# Fitting a minibinder to ribosomal RNA large subunit methyltransferase H

A protein surface that mixes oily and charged side chains poses a chemical problem. A binder gains by covering the oily groups, but pays for any charge it hides from water without offering a partner. The site considered here, on bacterial ribosomal RNA large subunit methyltransferase H, is such a mixture, spread over helices and loops.

The target sequence: MKIRLLSVGKDKGPTAELAKEYAKRIGRFAQLELLELKASDLAREGELLLGQVRGELWAVDPRGVELSSGELAQKLSRTAALTLCIGGDEGLSPRVREEARFSWSLSRLTLPHRLARAVVLEQLYRAFEILRGGPYHK

The starting minibinder, 64 residues long: SEVSEEEIEELRELLKEIAKEKGIDEDAFEDIIDLMIKLMKEGKMSSEEFLEIMAEIREAARNR

Predicted structure:
């Protein structure tokens, strides 16, 4: 499985280390790419994000659908190539949201960009552990 | 390394409350906290950085 995680803005400090650890763990199950795009105006960000999409597009959006870890695992098991997008401070452009096949809500809470990225990666790892019957999810 | 056990436990309780209220998996937050502690012990995260993340989470919880 191939996964690309696109995020707007730079992850500084300790959340980058969280992301690196989960990315390493995910590497046992999938080819994962982490791409950070510079923050700019919303329309420009959207065009740059869409230019990087490979396979199925998901928008990470607080107005999207909340998933259990089991539901996430089921969706991943049916997908060969996935791109997830995390917007910057102003969220994702309408064009990105319209192009997305699925909108995924991590929380109704507005998470800082760098924490949201770490949470996405943790949830992906947890879903892979569920699919493999691993001990991580209890 | 300079973060007290009480401060760590306070963060755990805060993240549990956030997870319960905002729909994030409680186990996910527990594992993220454990990784933050591990990174701090390995010298990859300072106590100041740990507390900074904690403060950002508290602020996010208040401001919705």
């Amino acid at each position: 499985m191939k996964i690309r995680l696109l995020s707007v803005g730079k992850d500084k400090g300790p959340t980058a280390e969280l992301a690196k650890e989960y990315a390493k763990r995910i590497g046992r199950f999938a080819q994962l790419e982490l791409l950070e795009l510079k923050a700019s105006d919303l329309a420009r960000e959207g065009e740059l994000l869409l230019g990087q999409v490979r396979g199925e597009l998901w928008a990470v959006d607080p107005r999207g659908v909340e998933l259990s870890s089991g539901e996430l695992a089921q969706k991943l098991s049916r997908t060969a190539a996935l791109t997830l997008c995390i917007g910057g401070d102003e969220g994702l452009s309408p064009r990105v949201r319209e192009e997305a096949r699925f909108s995924w809500s991590l929380s109704r809470l507005t998470l800082p960009h760098r924490l949201a990225r770490a949470v996405v990666l943790e949830q992906l790892y947890r879903a892979f552990e569920i699919l493999r019957g691993g001990p991580y999810h209890k | 390394s300079e973060v007290s056990e009480e401060e760590i436990e306070e963060l755990r309780e805060l993240l549990k409350e956030i997870a319960k209220e905002k729909g994030i998996d409680e186990d996910a937050f527990e594992d993220i906290i454990d990784l933050m502690i591990k990174l701090m012990k390995e010298g990859k995260m300072s106590s100041e950085e740990f507390l900074e993340i904690m403060a950002e989470i508290r602020e996010a919880a208040r401001n919705r």

All structures and outcomes here are model predictions, not experimental results. Each variant is built on the best design so far, called the template, and compared with it. Mutated positions always belong to the binder. The first template is the starting design, which the model cannot place reliably on the target.

## Positions in and between the binder's helices

Our model estimates that E to Y at position 21 leaves binding about the same. The tyrosine, in helix 1, only grazes target R108, which probably buries too little of its ring to matter.

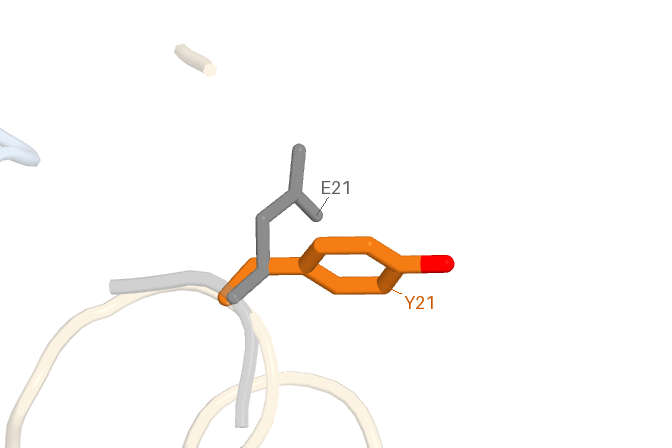
E to Y at position 21, with the old side chain gray and the new one orange; target residues, blue in close-ups, are too distant to be drawn here. Only one of the repeated predictions is pictured each time, with dashes for its possible hydrogen bonds; some don't hold up in repeat predictions, and the text doesn't count them.

Mutate D to M at position 31 and the design ends up a weaker predicted binder. This helix 2 position trades a short, charged side chain for a longer, oily one. Neither version has a dependable placement, so contacts cannot explain the loss.

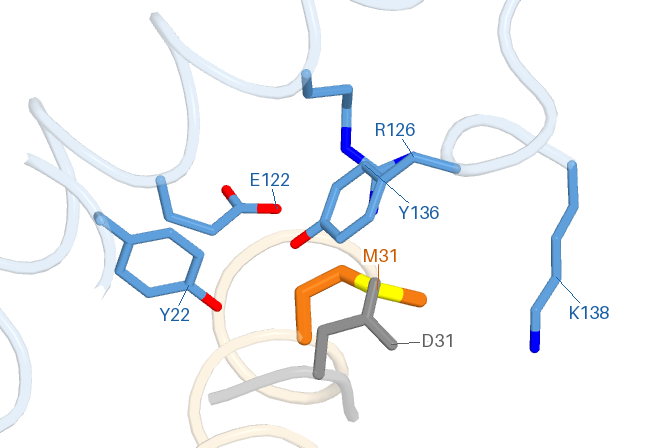
D to M at position 31, with target Y22, E122, R126, Y136 and K138.

Predicted binding after M to Q at position 45 and E to Y at position 49 is reduced. A loop residue becomes polar, a helix 3 residue becomes aromatic, and the binder's placement remains uncertain. Neither mutation can be blamed alone.

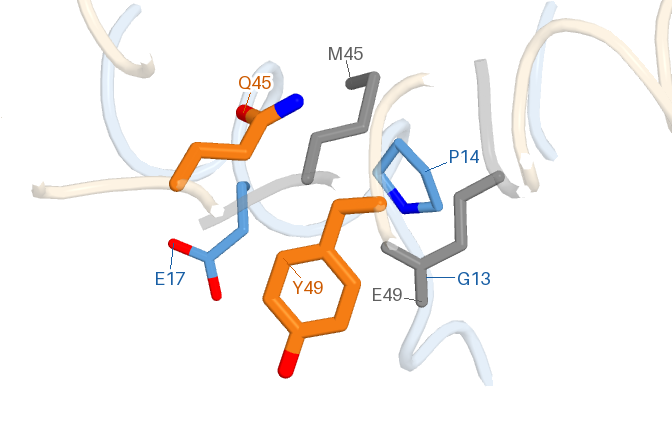
M to Q at position 45 and E to Y at position 49, with target G13, P14 and E17.

The model estimates that E to S at position 21 does not appreciably change binding. Like the much larger tyrosine, serine makes only glancing contact with target R108.

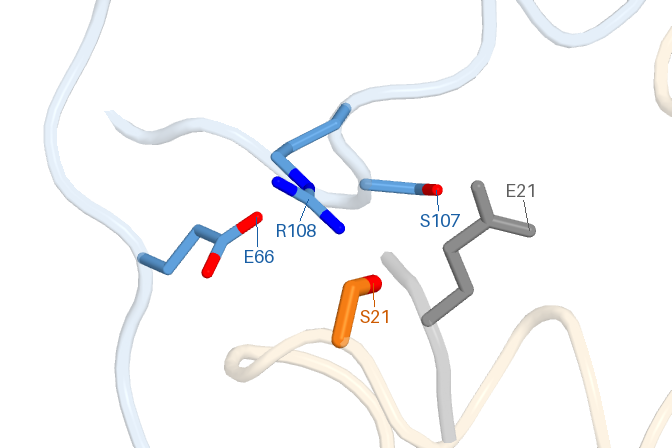
E to S at position 21, with the old binder laid onto the new pose beside target E66, S107 and R108.

Make the mutation E to Q at position 21 and the design is expected to bind much like the template. Glutamine removes the charge while keeping roughly the same shape, and the binder still finds no convincing seat.

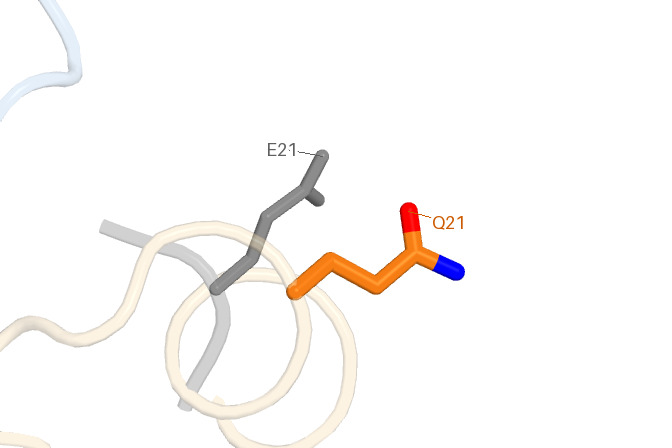
E to Q at position 21, with no target residue near enough to draw.

Computed binding after E to D at position 21 and K to H at position 22 is essentially unchanged. The histidine rests against target L109, while the aspartate has no consistent partner. With such different side chains tolerated, position 21 seems to contribute little in this template.

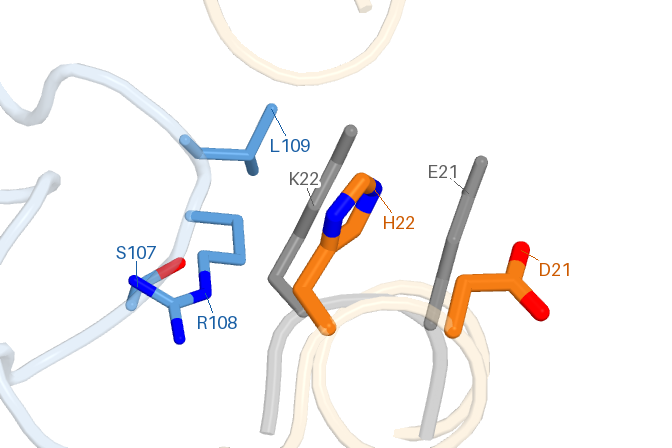
E to D at position 21 and K to H at position 22, with target S107, R108 and L109.

## Helix 2 and the contacts along the target's loop

Our model estimates that D to N at position 31, together with R to Q at position 64, boosts binding. This variant becomes the template, and it has a defined placement. Binder N31 hydrogen-bonds to target E122 and Y136 and lies against that tyrosine, while the binder's terminal Q64 meets target L109.

Aspartate would tend to repel target E122, whereas asparagine can donate a hydrogen bond to it. Methionine cannot, which would fit its earlier result. Still, no variant separates the contributions of the two new residues.

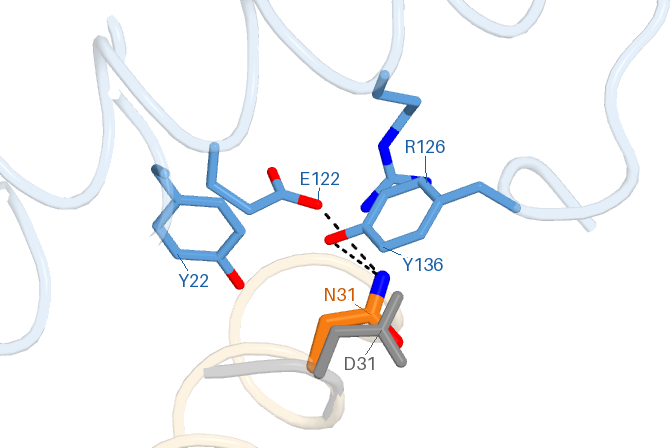
D to N at position 31, with target Y22, E122, R126 and Y136.

Mutate Q to N at position 64 and predicted binding ends up level with the template. The shorter amide keeps the contact with target L109 and adds a hydrogen bond to the backbone of target T110. At a chain end, such a bond may only repay the cost of lost mobility. The template keeps its glutamine.

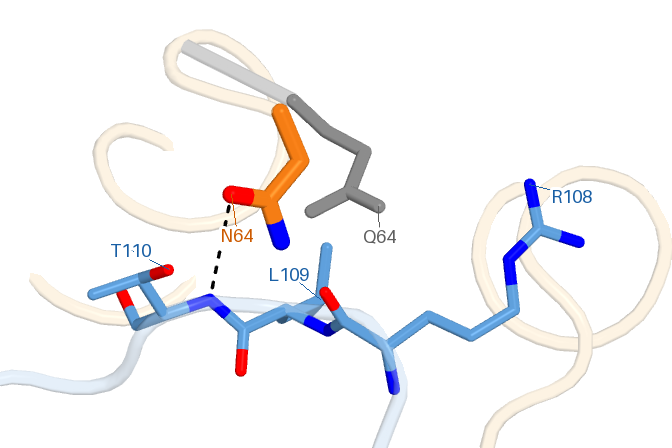
Q to N at position 64, with target R108, L109 and T110.

Modelled binding after K to M at position 22 is about the same. The lysine only skims target R108, whereas the methionine lies against target L109 and L111 and makes a backbone hydrogen bond to target S107. Binder E21 gains a backbone hydrogen bond to target R108, and binder I24 trades target L109 for L111. The rearrangement brings no evident net benefit, and the lysine stays.

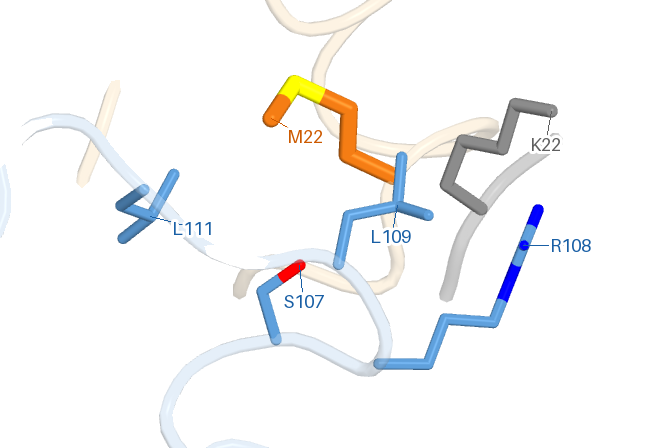
K to M at position 22, with target S107, R108, L109 and L111.

The model estimates that N to M at position 31 with L to W at position 35 diminishes binding. In the template, binder N31 bonds to target E122 and Y136, and binder L35 nestles among target L18, E21 and Y22. The variant loses its reliable placement altogether. Methionine cannot replace the amide's hydrogen bonds, and tryptophan may be too bulky for the leucine's space; either could be responsible.

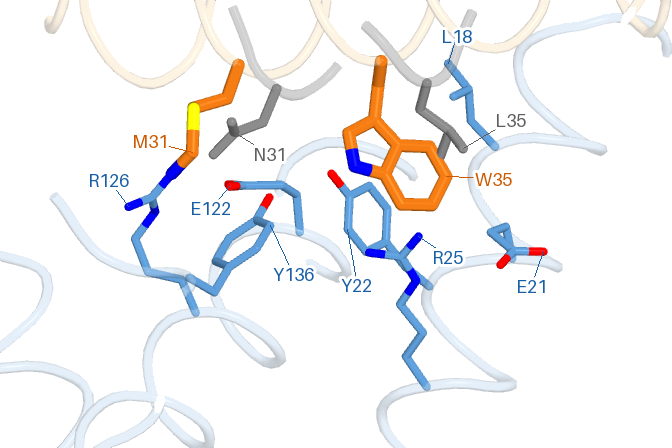
N to M at position 31 and L to W at position 35, with target L18, E21, Y22, E122 and Y136.

Change I to L at position 24 and the design is predicted to bind like the template. In this binder loop, isoleucine touches target S107 and L109, while leucine retains only S107. The two are similar in size and oiliness, which may explain the tolerance. Isoleucine remains.

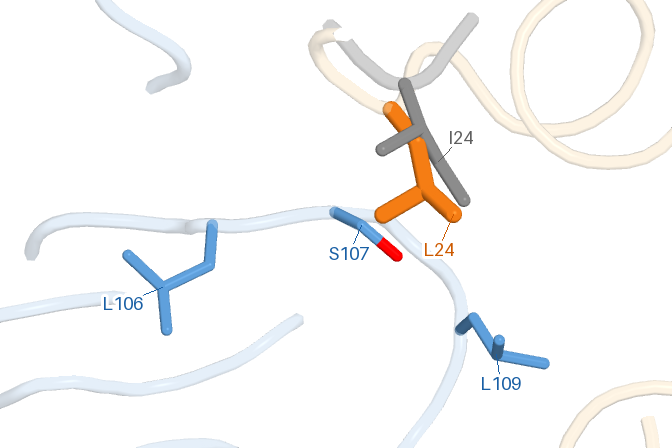
I to L at position 24, with target L106, S107 and L109.

## Helix 3 and the charged rim

Predicted binding after E to M at position 56 is greatly improved, and this variant becomes the template. The glutamate forms a salt bridge with target R114; the methionine gives that up and settles against target T15. Elsewhere, binder I32 gains contact with target Y22, and binder I24 loses target S107.

A salt bridge is not automatically worth keeping, because both charges must shed water to form it. With target P112 and L115 nearby, a flexible, nonpolar side chain probably suits this spot better.

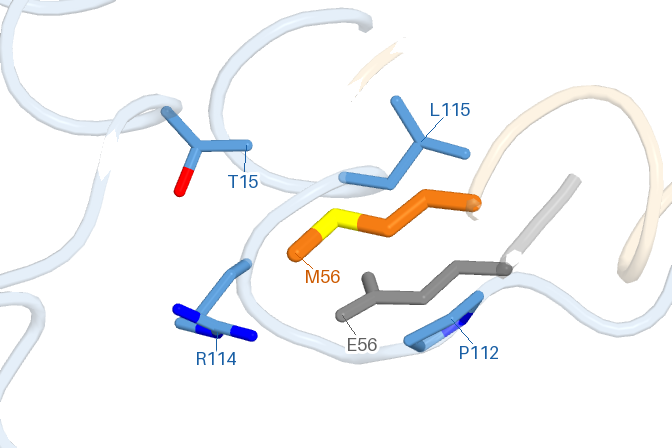
E to M at position 56, with target T15, P112, R114 and L115.

Our model estimates that D to Q at position 27 plus K to E at position 38 strengthens binding, and both are carried forward. Where the aspartate hardly reaches target R126, the longer glutamine lies against it. At position 38, lysine holds a positive charge near target R25, and glutamate turns that repulsion into a salt bridge. Both changes make chemical sense, but their shares of the gain are unknown.

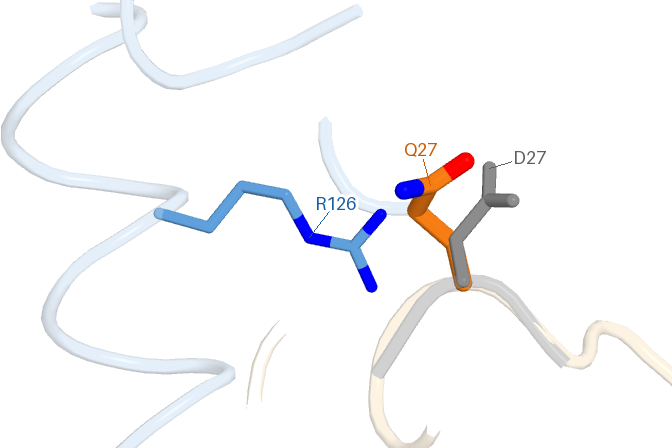
D to Q at position 27, with target R126.

Mutate E to G at position 49 and the design ends up a stronger predicted binder, making it the new template. Glutamate presses against target P14, which glycine scarcely meets, so the contacts alone do not explain the gain. Glycine also tends to destabilize helices. Perhaps removing the side chain relieves crowding, an idea compatible with the earlier loss in the variant carrying tyrosine here.

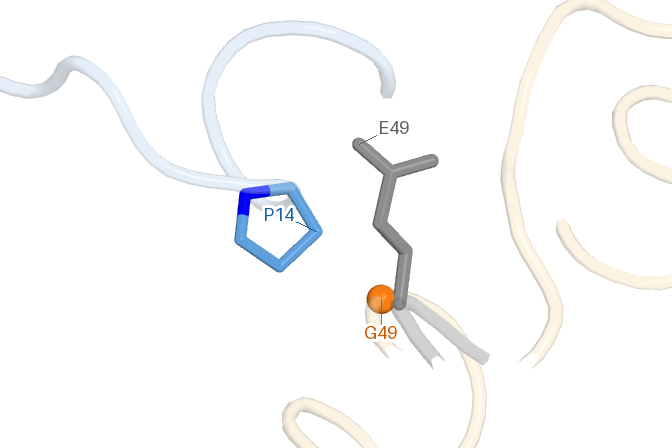
E to G at position 49, with target P14.

## The end of helix 1 and its adjoining loop

Computed binding after K to M at position 22 and I to V at position 24 is sharply reduced. The lysine's faint contact with target R108 gives way to a methionine with no lasting partner. Isoleucine touches target R108 and L109, but the smaller valine reaches only L109. Binder I32 also loses target Y22. The template is retained.

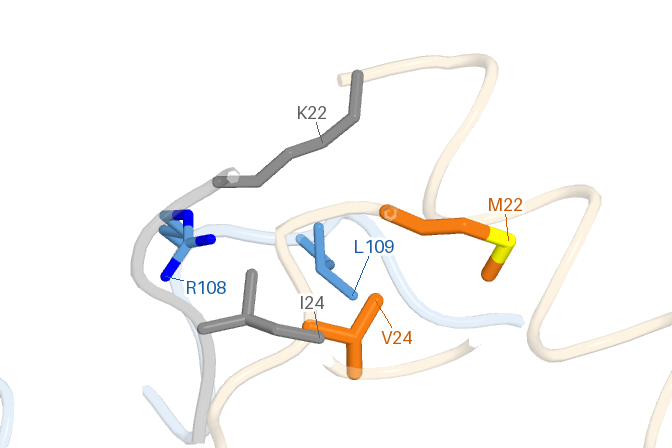
K to M at position 22 and I to V at position 24, with the old binder laid onto the new pose beside target R108 and L109.

The model estimates that K to M at position 22, on its own, greatly diminishes binding, so the valine is not needed for a large loss. Methionine brushes target R108 and L109, where lysine brushes only R108. Binder Q27 gains contact with target K138, and binder L39 with target E17 and L18. These contacts do not account for the drop. The same mutation is neutral on an earlier template, which shows that its predicted effect depends on the rest of the binder.

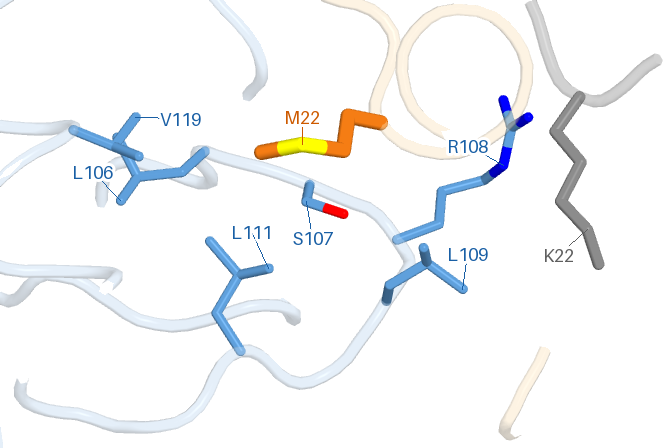
K to M at position 22, with the old binder laid onto the new pose beside target L106, S107, R108, L109, L111 and V119.

## The interface as a whole

The best design carries D to Q at position 27, D to N at 31, K to E at 38, E to G at 49, E to M at 56 and R to Q at 64. It is predicted to bind far better than the start, with a confidently modelled interface.

Its sequence: SEVSEEEIEELRELLKEIAKEKGIDEQAFENIIDLMIELMKEGKMSSEGFLEIMAMIREAARNQ

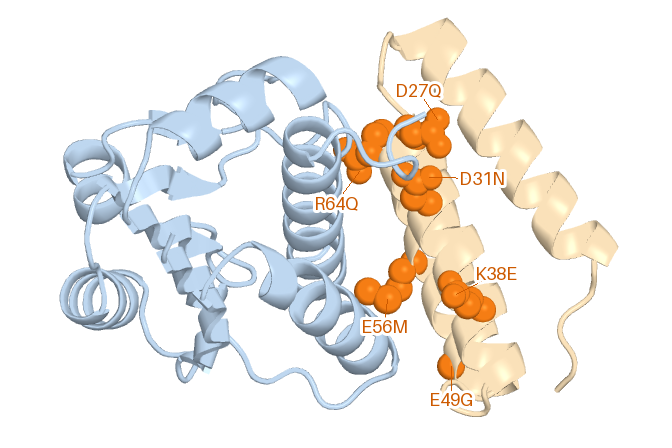
The final complex, with the target pale blue, the binder pale orange and the side chains that differ from the start as orange spheres.

The predictions favor a nonpolar center built from helices 2 and 3. Binder F29, I32, L35 and M36 together cover target L18, Y22, L109, L111, A118 and V119, while binder I53, M56 and I57 cover target P14, T15, L18, P112 and L115. Most of these roles rest on the modelled structure alone, but methionine at 56 is directly favored over glutamate.

Around that center, they favor matched polar groups: an amide at 31 for target E122 and Y136, an acid at 38 for target R25, and glutamine at 27 against target R126, although each arrives alongside another mutation. Glycine is preferred at 49, either amide serves at 64, and isoleucine or leucine at 24.

They argue against methionine at 31, alone or with tryptophan at 35, and against pairing glutamine at 45 with tyrosine at 49. Once the rest of this interface is in place, they also strongly favor keeping lysine over methionine at 22, despite its slight contact with the target.